Mutating a minibinder against bacterial arsenate reductase

The surface this binder covers on bacterial arsenate reductase is made mostly of loops. They present nonpolar side chains and exposed backbone, with charged residues nearby at the N-terminus and on a strand.

Target sequence: MEKKQKVLILCSGNSARSQMAEGFLREMAGDRFEVMSAGTEPAEEVNPLAVTVMQEDGIDISSQQPKDLSLYLGKTFIHYLIIVCSKAHDACPRVWPGLMSENNRLYWPVDDPAAVEGSEEERLEAFRSARNELRDELAAWVASL

Starting binder, a helical protein of 68 residues: QSMDERILSFLRKKARELVREYSAEDLKENPEKYFEDIYEEMPEEFKEYDKGMIFEMFETVLEDEINQ

Computed backbone of the complex, before any changes:
Amino acid sequence: MEKKQKVLILCSGNSARSQMAEGFLREMAGDRFEVMSAGTEPAEEVNPLAVTVMQEDGIDISSQQPKDLSLYLGKTFIHYLIIVCSKAHDACPRVWPGLMSENNRLYWPVDDPAAVEGSEEERLEAFRSARNELRDELAAWVASL
Amino acid sequence: QSMDERILSFLRKKARELVREYSAEDLKENPEKYFEDIYEEMPEEFKEYDKGMIFEMFETVLEDEINQ
């Protein structure tokens, strides 16, 4: 059997956007990819609203955990690096040691859904919007491969 | 040329030699068997990288060469 290509999805807190992206990519292409995510400043837990909106799409990410990028940087060889927020993009090394090609460094900035203030429903809608954007970007990317 | 590119270039050369000498089945069954000698031949400067990561680079390159 062929080895799965490793994909690392990077965000700042690794609690929302990168966790939702990890869940989608594993669901849609986990037979092809070994999917991981990490943060430059990892939070304590996966955001409950991210768990909620992913469950609406039938994907359970409740067992996923925020992780520091130091677990992977310089230690794990990866085929693709996907950066989903500007804060992580700015904090990330310009050259990632152990990345297959710099052409496989992808930048898909998505607004932080946790920054939206308001009612519970307004906050939930922010997470749904980020979820849908990430799902659509990942689906298009996988189809292009 | 970056350190990654230099290491990958070295490993591709070695992988090409391996696919000329061994079957795809033998190479896929136990790539570690072939890696130790290659690692010993590597320039010392490449060994600043984690050996496990270098082995992953080797596995990736070997699979690419097998599938050509």
């Amino acid at each position: 059997m062929e080895k799965k290509q490793k994909v690392l999805i990077l965000c700042s807190g690794n609690s929302a956007r990168s966790q939702m992206a990890e869940g989608f990519l594993r669901e849609m292409a986990g037979d092809r990819f070994e999917v991981m995510s990490a943060g430059t400043e990892p939070a304590e837990e996966v955001n409950p609203l991210a768990v909620t909106v992913m469950q609406e799409d039938g994907i359970d990410i409740s067992s996923q955990q925020p992780k520091d990028l130091s677990l992977y940087l310089g230690k794990t060889f990866i085929h693709y690096l996907i950066i989903v927020c500007s804060k992580a993009h700015d904090a990330c090394p310009r050259v990632w040691p152990g990345l297959m090609s710099e052409n496989n460094r992808l930048y898909w900035p998505v607004d932080d859904p946790a920054a939206v203030e308001g009612s519970e429903e307004e906050r939930l809608e922010a997470f749904r919007s980020a979820r849908n954007e990430l799902r659509d970007e990942l689906a298009a990317w996988v189809a292009s491969l | 040329q970056s350190m990654d590119e230099r290491i990958l270039s070295f490993l591709r050369k070695k992988a090409r030699e391996l696919v000329r000498e061994y079957s795809a089945e033998d190479l896929k069954e136990n790539p570690e068997k072939y890696f130790e000698d290659i690692y010993e031949e590597m320039p010392e400067e490449f060994k600043e990288y984690d050996k496990g990561m270098i082995f992953e680079m080797f596995e990736t390159v070997l699979e690419d060469e097998i599938n050509q």

All structures and binding effects here, however plausible, are computed rather than measured. Each mutant is made from the working design, the best so far, and replaces it only if predicted to bind better.

At the start, the binder's fifth helix supplies most of the interface. Its M53 lies across target G74, K75, T76, F77 and G98, and its M57 and T60 also rest on F77. Binder E56 and E59 pair with target lysines, while D4, on the first helix, meets target P97 and G98.

The first mutant carries E56A, and its predicted affinity trails that of the working design. Binder E56 forms a salt bridge with target K6 and a hydrogen bond to the backbone of target F77. Alanine can do neither, which may be why the mutant cannot be placed reliably on the target.

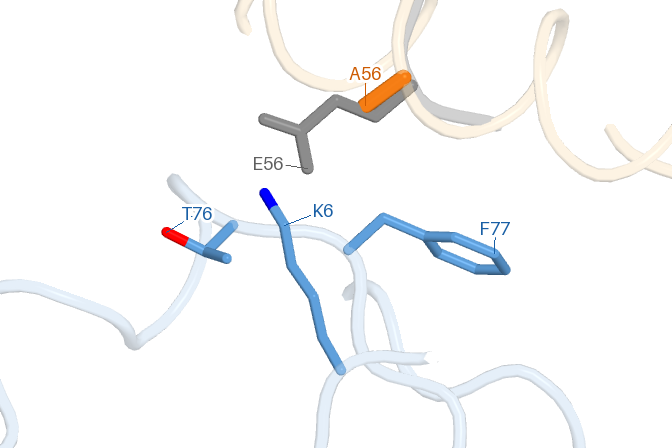
E56A laid onto the earlier design's pose, with the old side chain gray, the new one orange and target K6, T76 and F77 blue. The close-ups each come from a single predicted structure, whose polar contacts are dashed; a bond that most other predictions lack is treated as absent in the text.

The computed verdict on E59F is reduced binding. The glutamate pairs with target K3, whereas the phenylalanine mutant has no dependable pose. An uncharged ring is probably a poor substitute for that attraction.

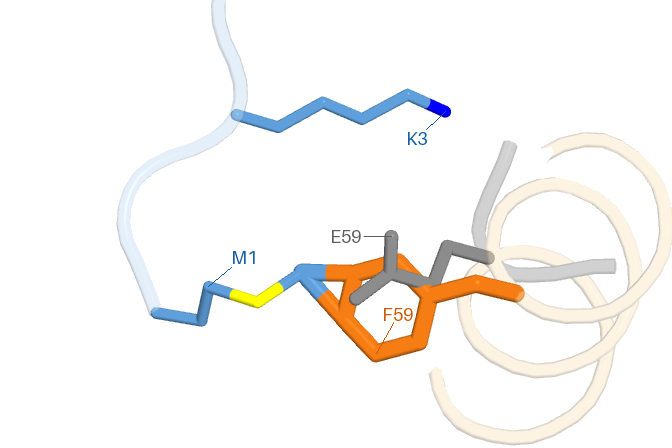
E59F beside target M1 and K3.

The predicted outcome of M57Y is a loss of binding. Binder M57 rests against target F77, and flexible methionine adapts well to an aromatic face. Tyrosine is broader and stiffer and may not fit, though the mutant's placement is too uncertain to show this.

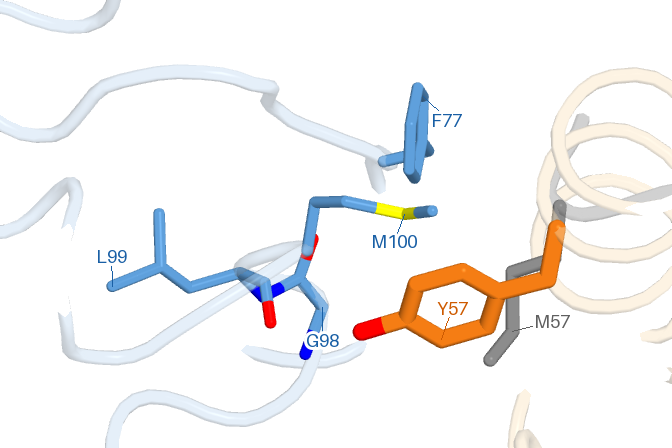
M57Y with target F77, G98, L99 and M100.

It seems from the modelling that the mutant with K28E and T60D binds more strongly than the working design. Position 28, on the binder's second helix, makes no lasting target contact before or after. At position 60, aspartate keeps target F77 but exchanges M100 for H79, which it touches and hydrogen bonds to. A carboxylate suits histidine, so this is a plausible source of the gain, but the mutations are not tested separately. Both enter the working design.

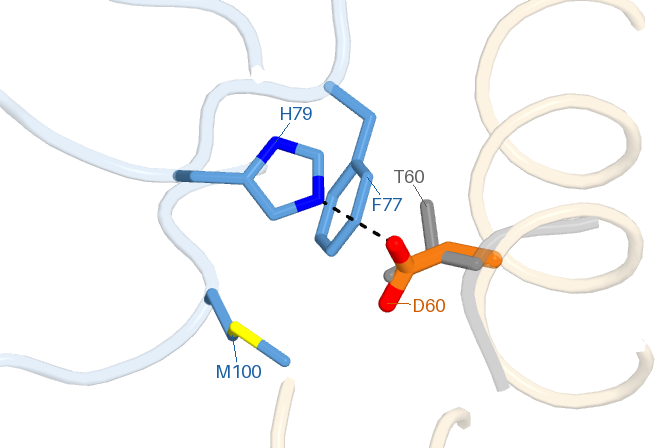
T60D with target F77, H79 and M100.

The predicted affinity conferred by M53W falls far below that of the working design. Binder M53 fits between target residues 74 to 77 and G98. Tryptophan's rigid double ring may be too bulky there, and no convincing complex emerges.

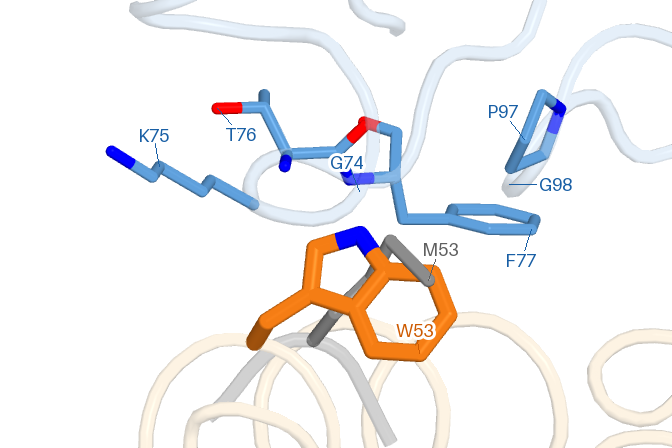
M53W among target G74 to F77, P97 and G98.

The computed verdict on Y49T with M53I is greatly reduced binding. Binder Y49, in a loop, leans on target P97, next to the surface M53 covers. Threonine removes the ring, isoleucine shortens the reach at 53, and the pose becomes uncertain. Either mutation could be responsible.

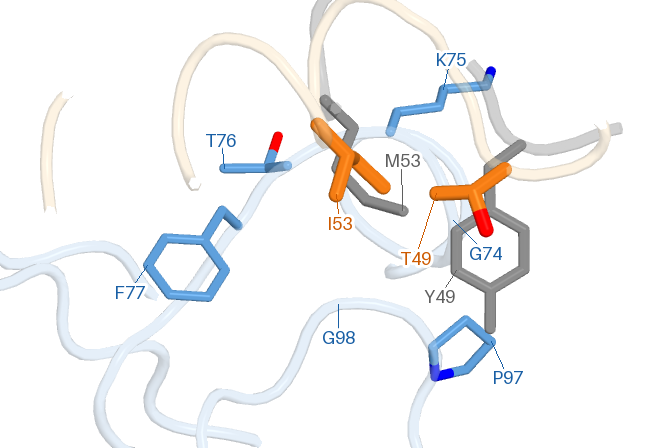
Y49T and M53I with target G74 to F77, P97 and G98.

The predicted outcome of M57V is a large loss of binding. Valine is shorter than methionine and may fail to reach target F77. It also branches close to the backbone, which helices tend to disfavor. The mutant has no reliable placement.

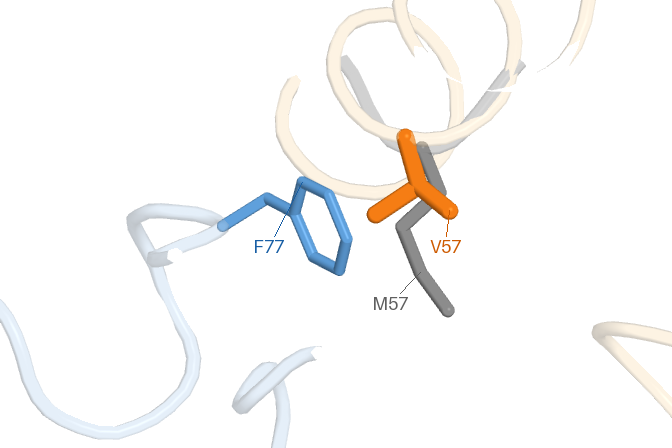
M57V laid onto the earlier design's pose, beside target F77.

The M57I mutant is expected to bind far less strongly than the working design, and its pose is likewise unsettled. Isoleucine is nonpolar and close to methionine in size, so the contact with target F77 appears to depend on shape and flexibility too.

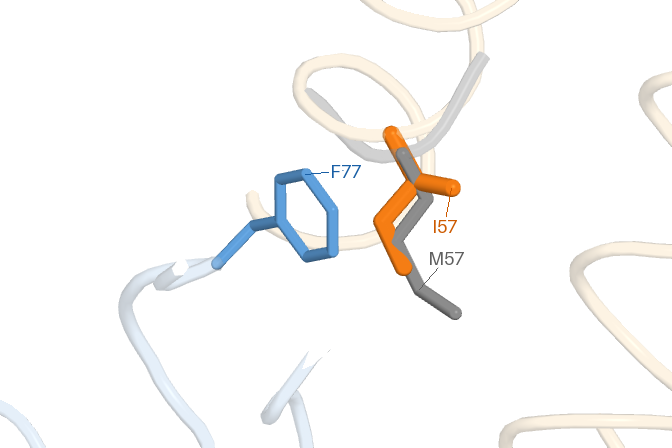
M57I beside target F77.

The modelled affinity conferred by D64V trails that of the working design. Neither residue holds a steady target contact from this spot on the fifth helix, so direct contacts do not explain the drop. Neighboring binder E63 does lose a hydrogen bond to the backbone of target K3, suggesting an indirect effect.

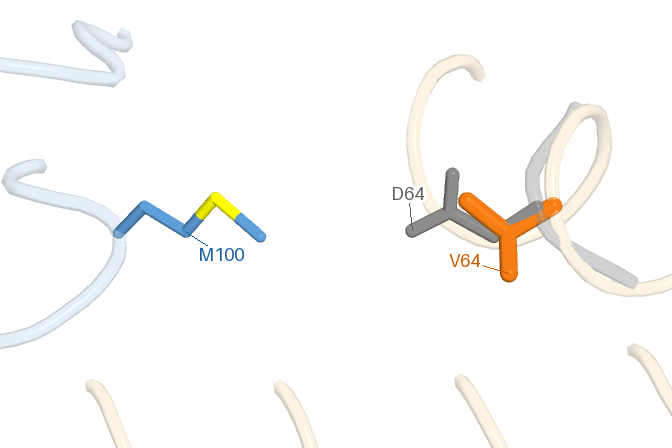
D64V with target M100.

The computed verdict on D60S with E63K is sharply reduced binding. Binder D60 hydrogen bonds to target H79, and binder E63 to the backbone of target K3. The mutant, which has no trustworthy pose, gives up both carboxylates and brings a positive charge toward that lysine. The cost of each mutation cannot be separated here.

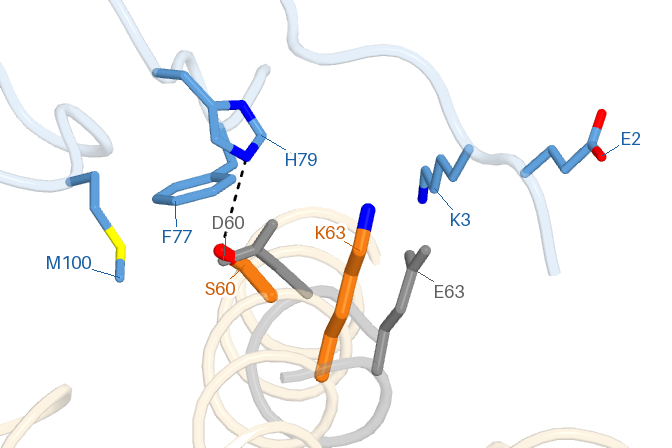
D60S and E63K with target E2, K3, F77, H79 and M100.

The predicted outcome of E63L is a gain in binding. Leucine gives up the backbone hydrogen bond to target K3 and lies against that residue instead, whose long carbon chain can accommodate a nonpolar neighbor. Removing a negative charge may also help, since binder E63 starts out near target E2. E63L joins the working design.

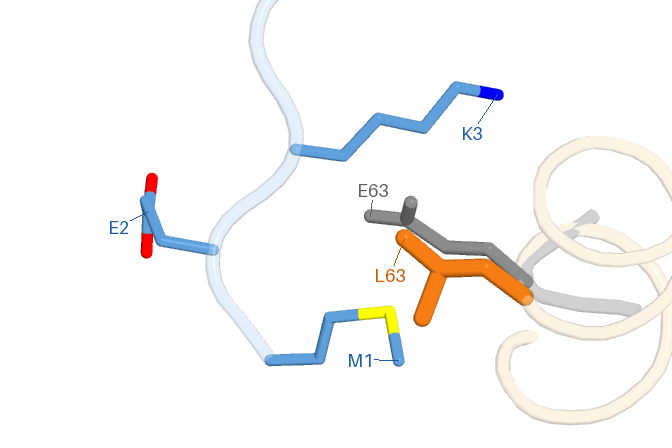
E63L with target M1, E2 and K3.

It seems from the prediction that the D4N mutant binds far more strongly than the working design. Binder D4 touches target P97 and by now hydrogen bonds to the backbone of target G98 and L99. Asparagine keeps these interactions, adds a bond to the backbone of target W96 and settles against G98. Its amide can donate hydrogen bonds as well as accept them, which probably suits exposed backbone better than a carboxylate does. Elsewhere, binder L8, E28 and D60 gain close contact with target M100, M1 and H79, respectively. D4N is kept.

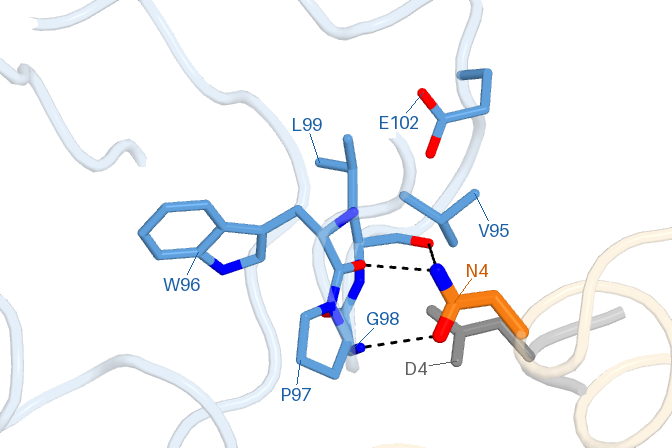
D4N with target V95 to L99 and E102.

The predicted affinity conferred by M57W lags far behind that of the working design. Tryptophan still meets target F77 and also reaches G98, but binder N4 loses its hydrogen bond to the backbone of target L99. The large ring may disturb the fit of that loop, so added contact need not mean a better interface.

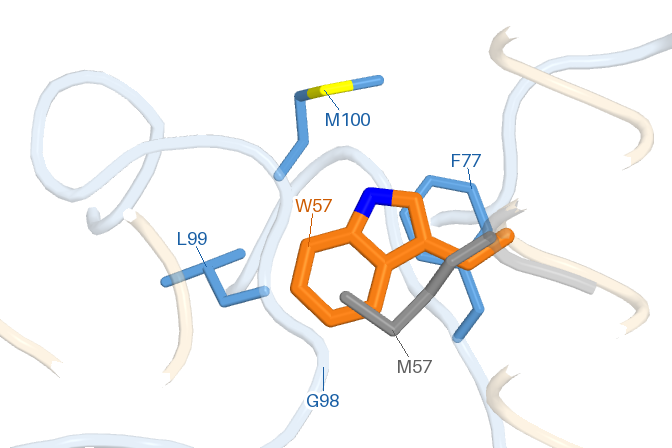
M57W with target F77, G98, L99 and M100.

The computed verdict on E56T with L63F is much weaker binding. Threonine loses the salt bridge to target K6 and the backbone bond to target F77, which it only grazes. Binder L63 now rests on target M1, and phenylalanine covers both M1 and K3. Binder L8 also gains contact with target F77, and binder D64 pairs with target K3. The losses at 56 plausibly outweigh these additions, in keeping with E56A, though L63F may contribute.

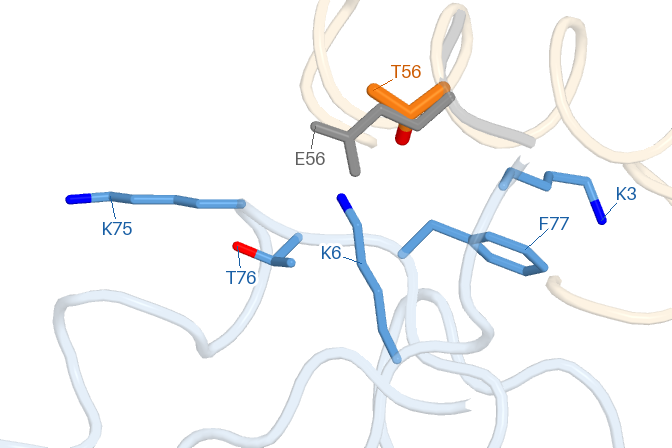
E56T with target K3, K6 and K75 to F77.

The predicted outcome of A24P is no real change in binding. Position 24, on the binder's second helix, has no persistent target contact as alanine or proline, which fits the result. The working design keeps alanine.

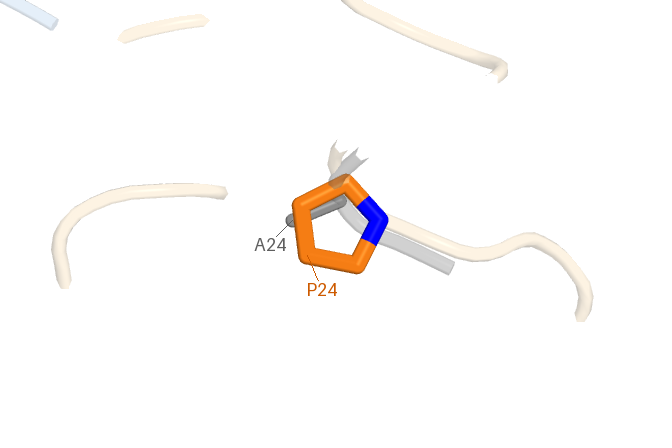
A24P, with no target residue close enough to draw.

The I66L mutant is expected to bind about as strongly as the working design. These similar side chains, near the end of the fifth helix, both lack a steady partner on the target. The mutation is not adopted.

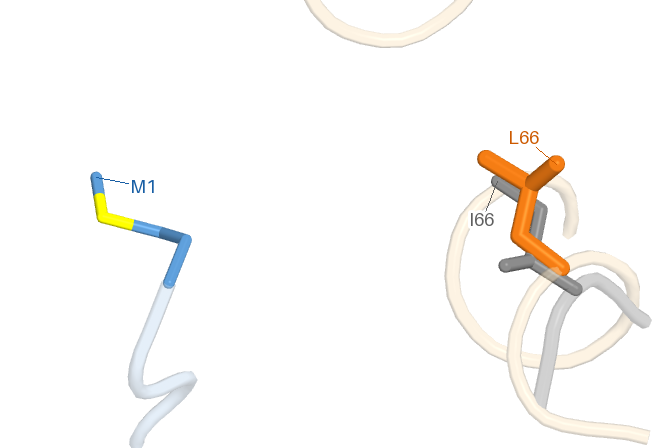
I66L with target M1.

The modelled affinity conferred by D60S alone falls far short of that of the working design. Serine still touches target F77 but loses the contact and hydrogen bond with target H79, probably because it is shorter and uncharged. With no accompanying mutation, this result points to the value of aspartate at 60.

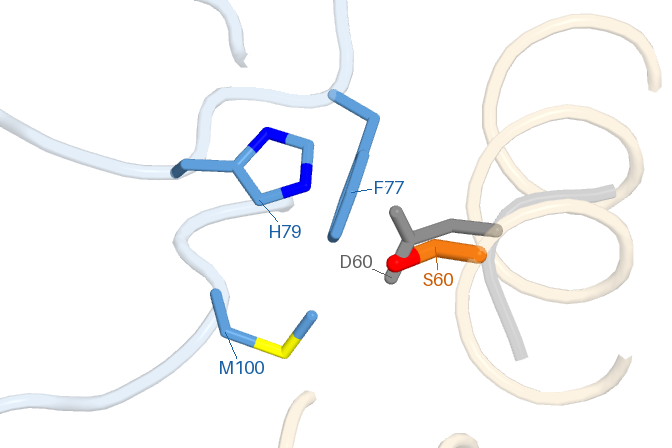
D60S with target F77, H79 and M100.

The computed verdict on S2N is essentially unchanged binding. In the binder's N-terminal loop, serine just brushes target V95, and asparagine makes fuller contact. That extra contact apparently adds little, and serine stays.

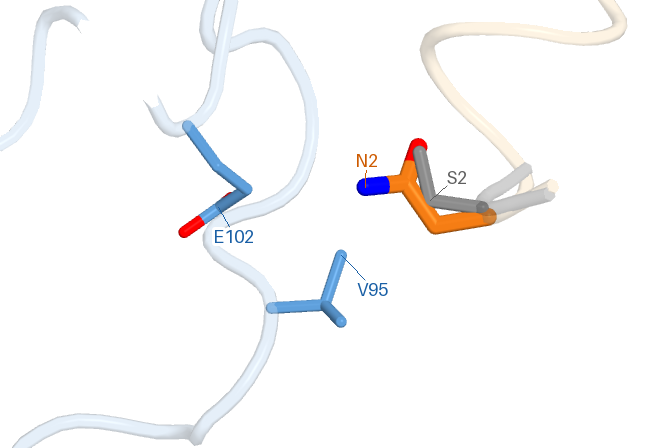
S2N with target V95 and E102.

The predicted outcome of E56Y with L63G is a large loss of binding. Tyrosine lies against target F77 but lacks the glutamate's backbone bond and its salt bridge to target K6. Glycine gives up target M1 and may loosen the helix. Binder N4 gains a hydrogen bond to target E102 and binder M57 reaches target G98 and M100, while binder D60 no longer packs against target H79. The new contacts apparently fail to compensate, and either mutation may be costly.

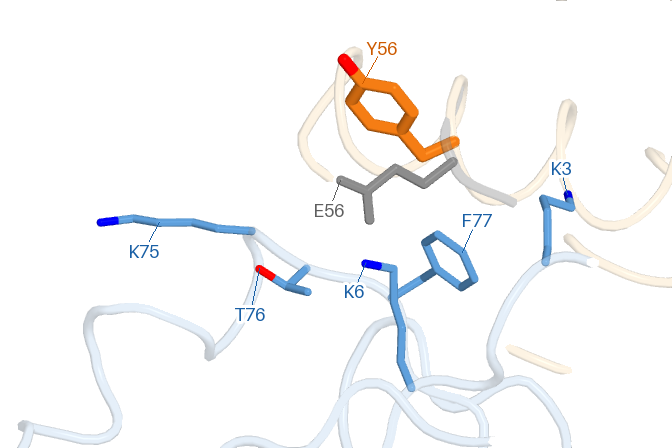
E56Y with target K3, K6 and K75 to F77.

The best design overall carries D4N, K28E, T60D and E63L. It is predicted to bind far better than the starting binder, and its interface is modelled with confidence.

Final sequence: QSMNERILSFLRKKARELVREYSAEDLEENPEKYFEDIYEEMPEEFKEYDKGMIFEMFEDVLLDEINQ

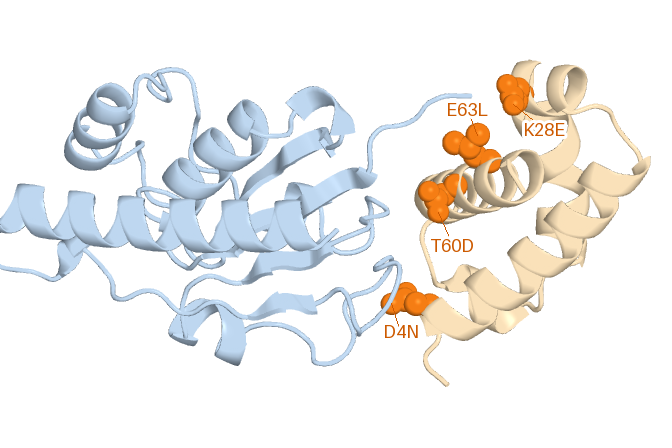
The whole final complex, with the target pale blue, the binder pale orange and the side chains that differ from the start as orange spheres.

Against this target, the predictions favor a flexible nonpolar center surrounded by well-matched polar groups. The center is methionine at binder positions 53 and 57, both against target F77. Around it, the preferred side chains are an amide at 4 for the backbone of target W96, G98 and L99, aspartate at 60 for target H79, and glutamates at 56 and 59 for target K6 and K3. Near the target's N-terminus, leucine at 63 is favored over glutamate. Binder L8, E28 and Y49 add contacts with target M100, M1 and P97, although no mutant isolates their contributions.

The predictions argue against aromatic or beta-branched residues at binder position 57, tryptophan at 53 and valine at 64, and against giving up the carboxylates at 56, 59 and 60. The mutations tried at 2, 24 and 66 make little difference. Extra contact is generally a poor trade on this surface when it costs a salt bridge or a hydrogen bond to the target's central loops.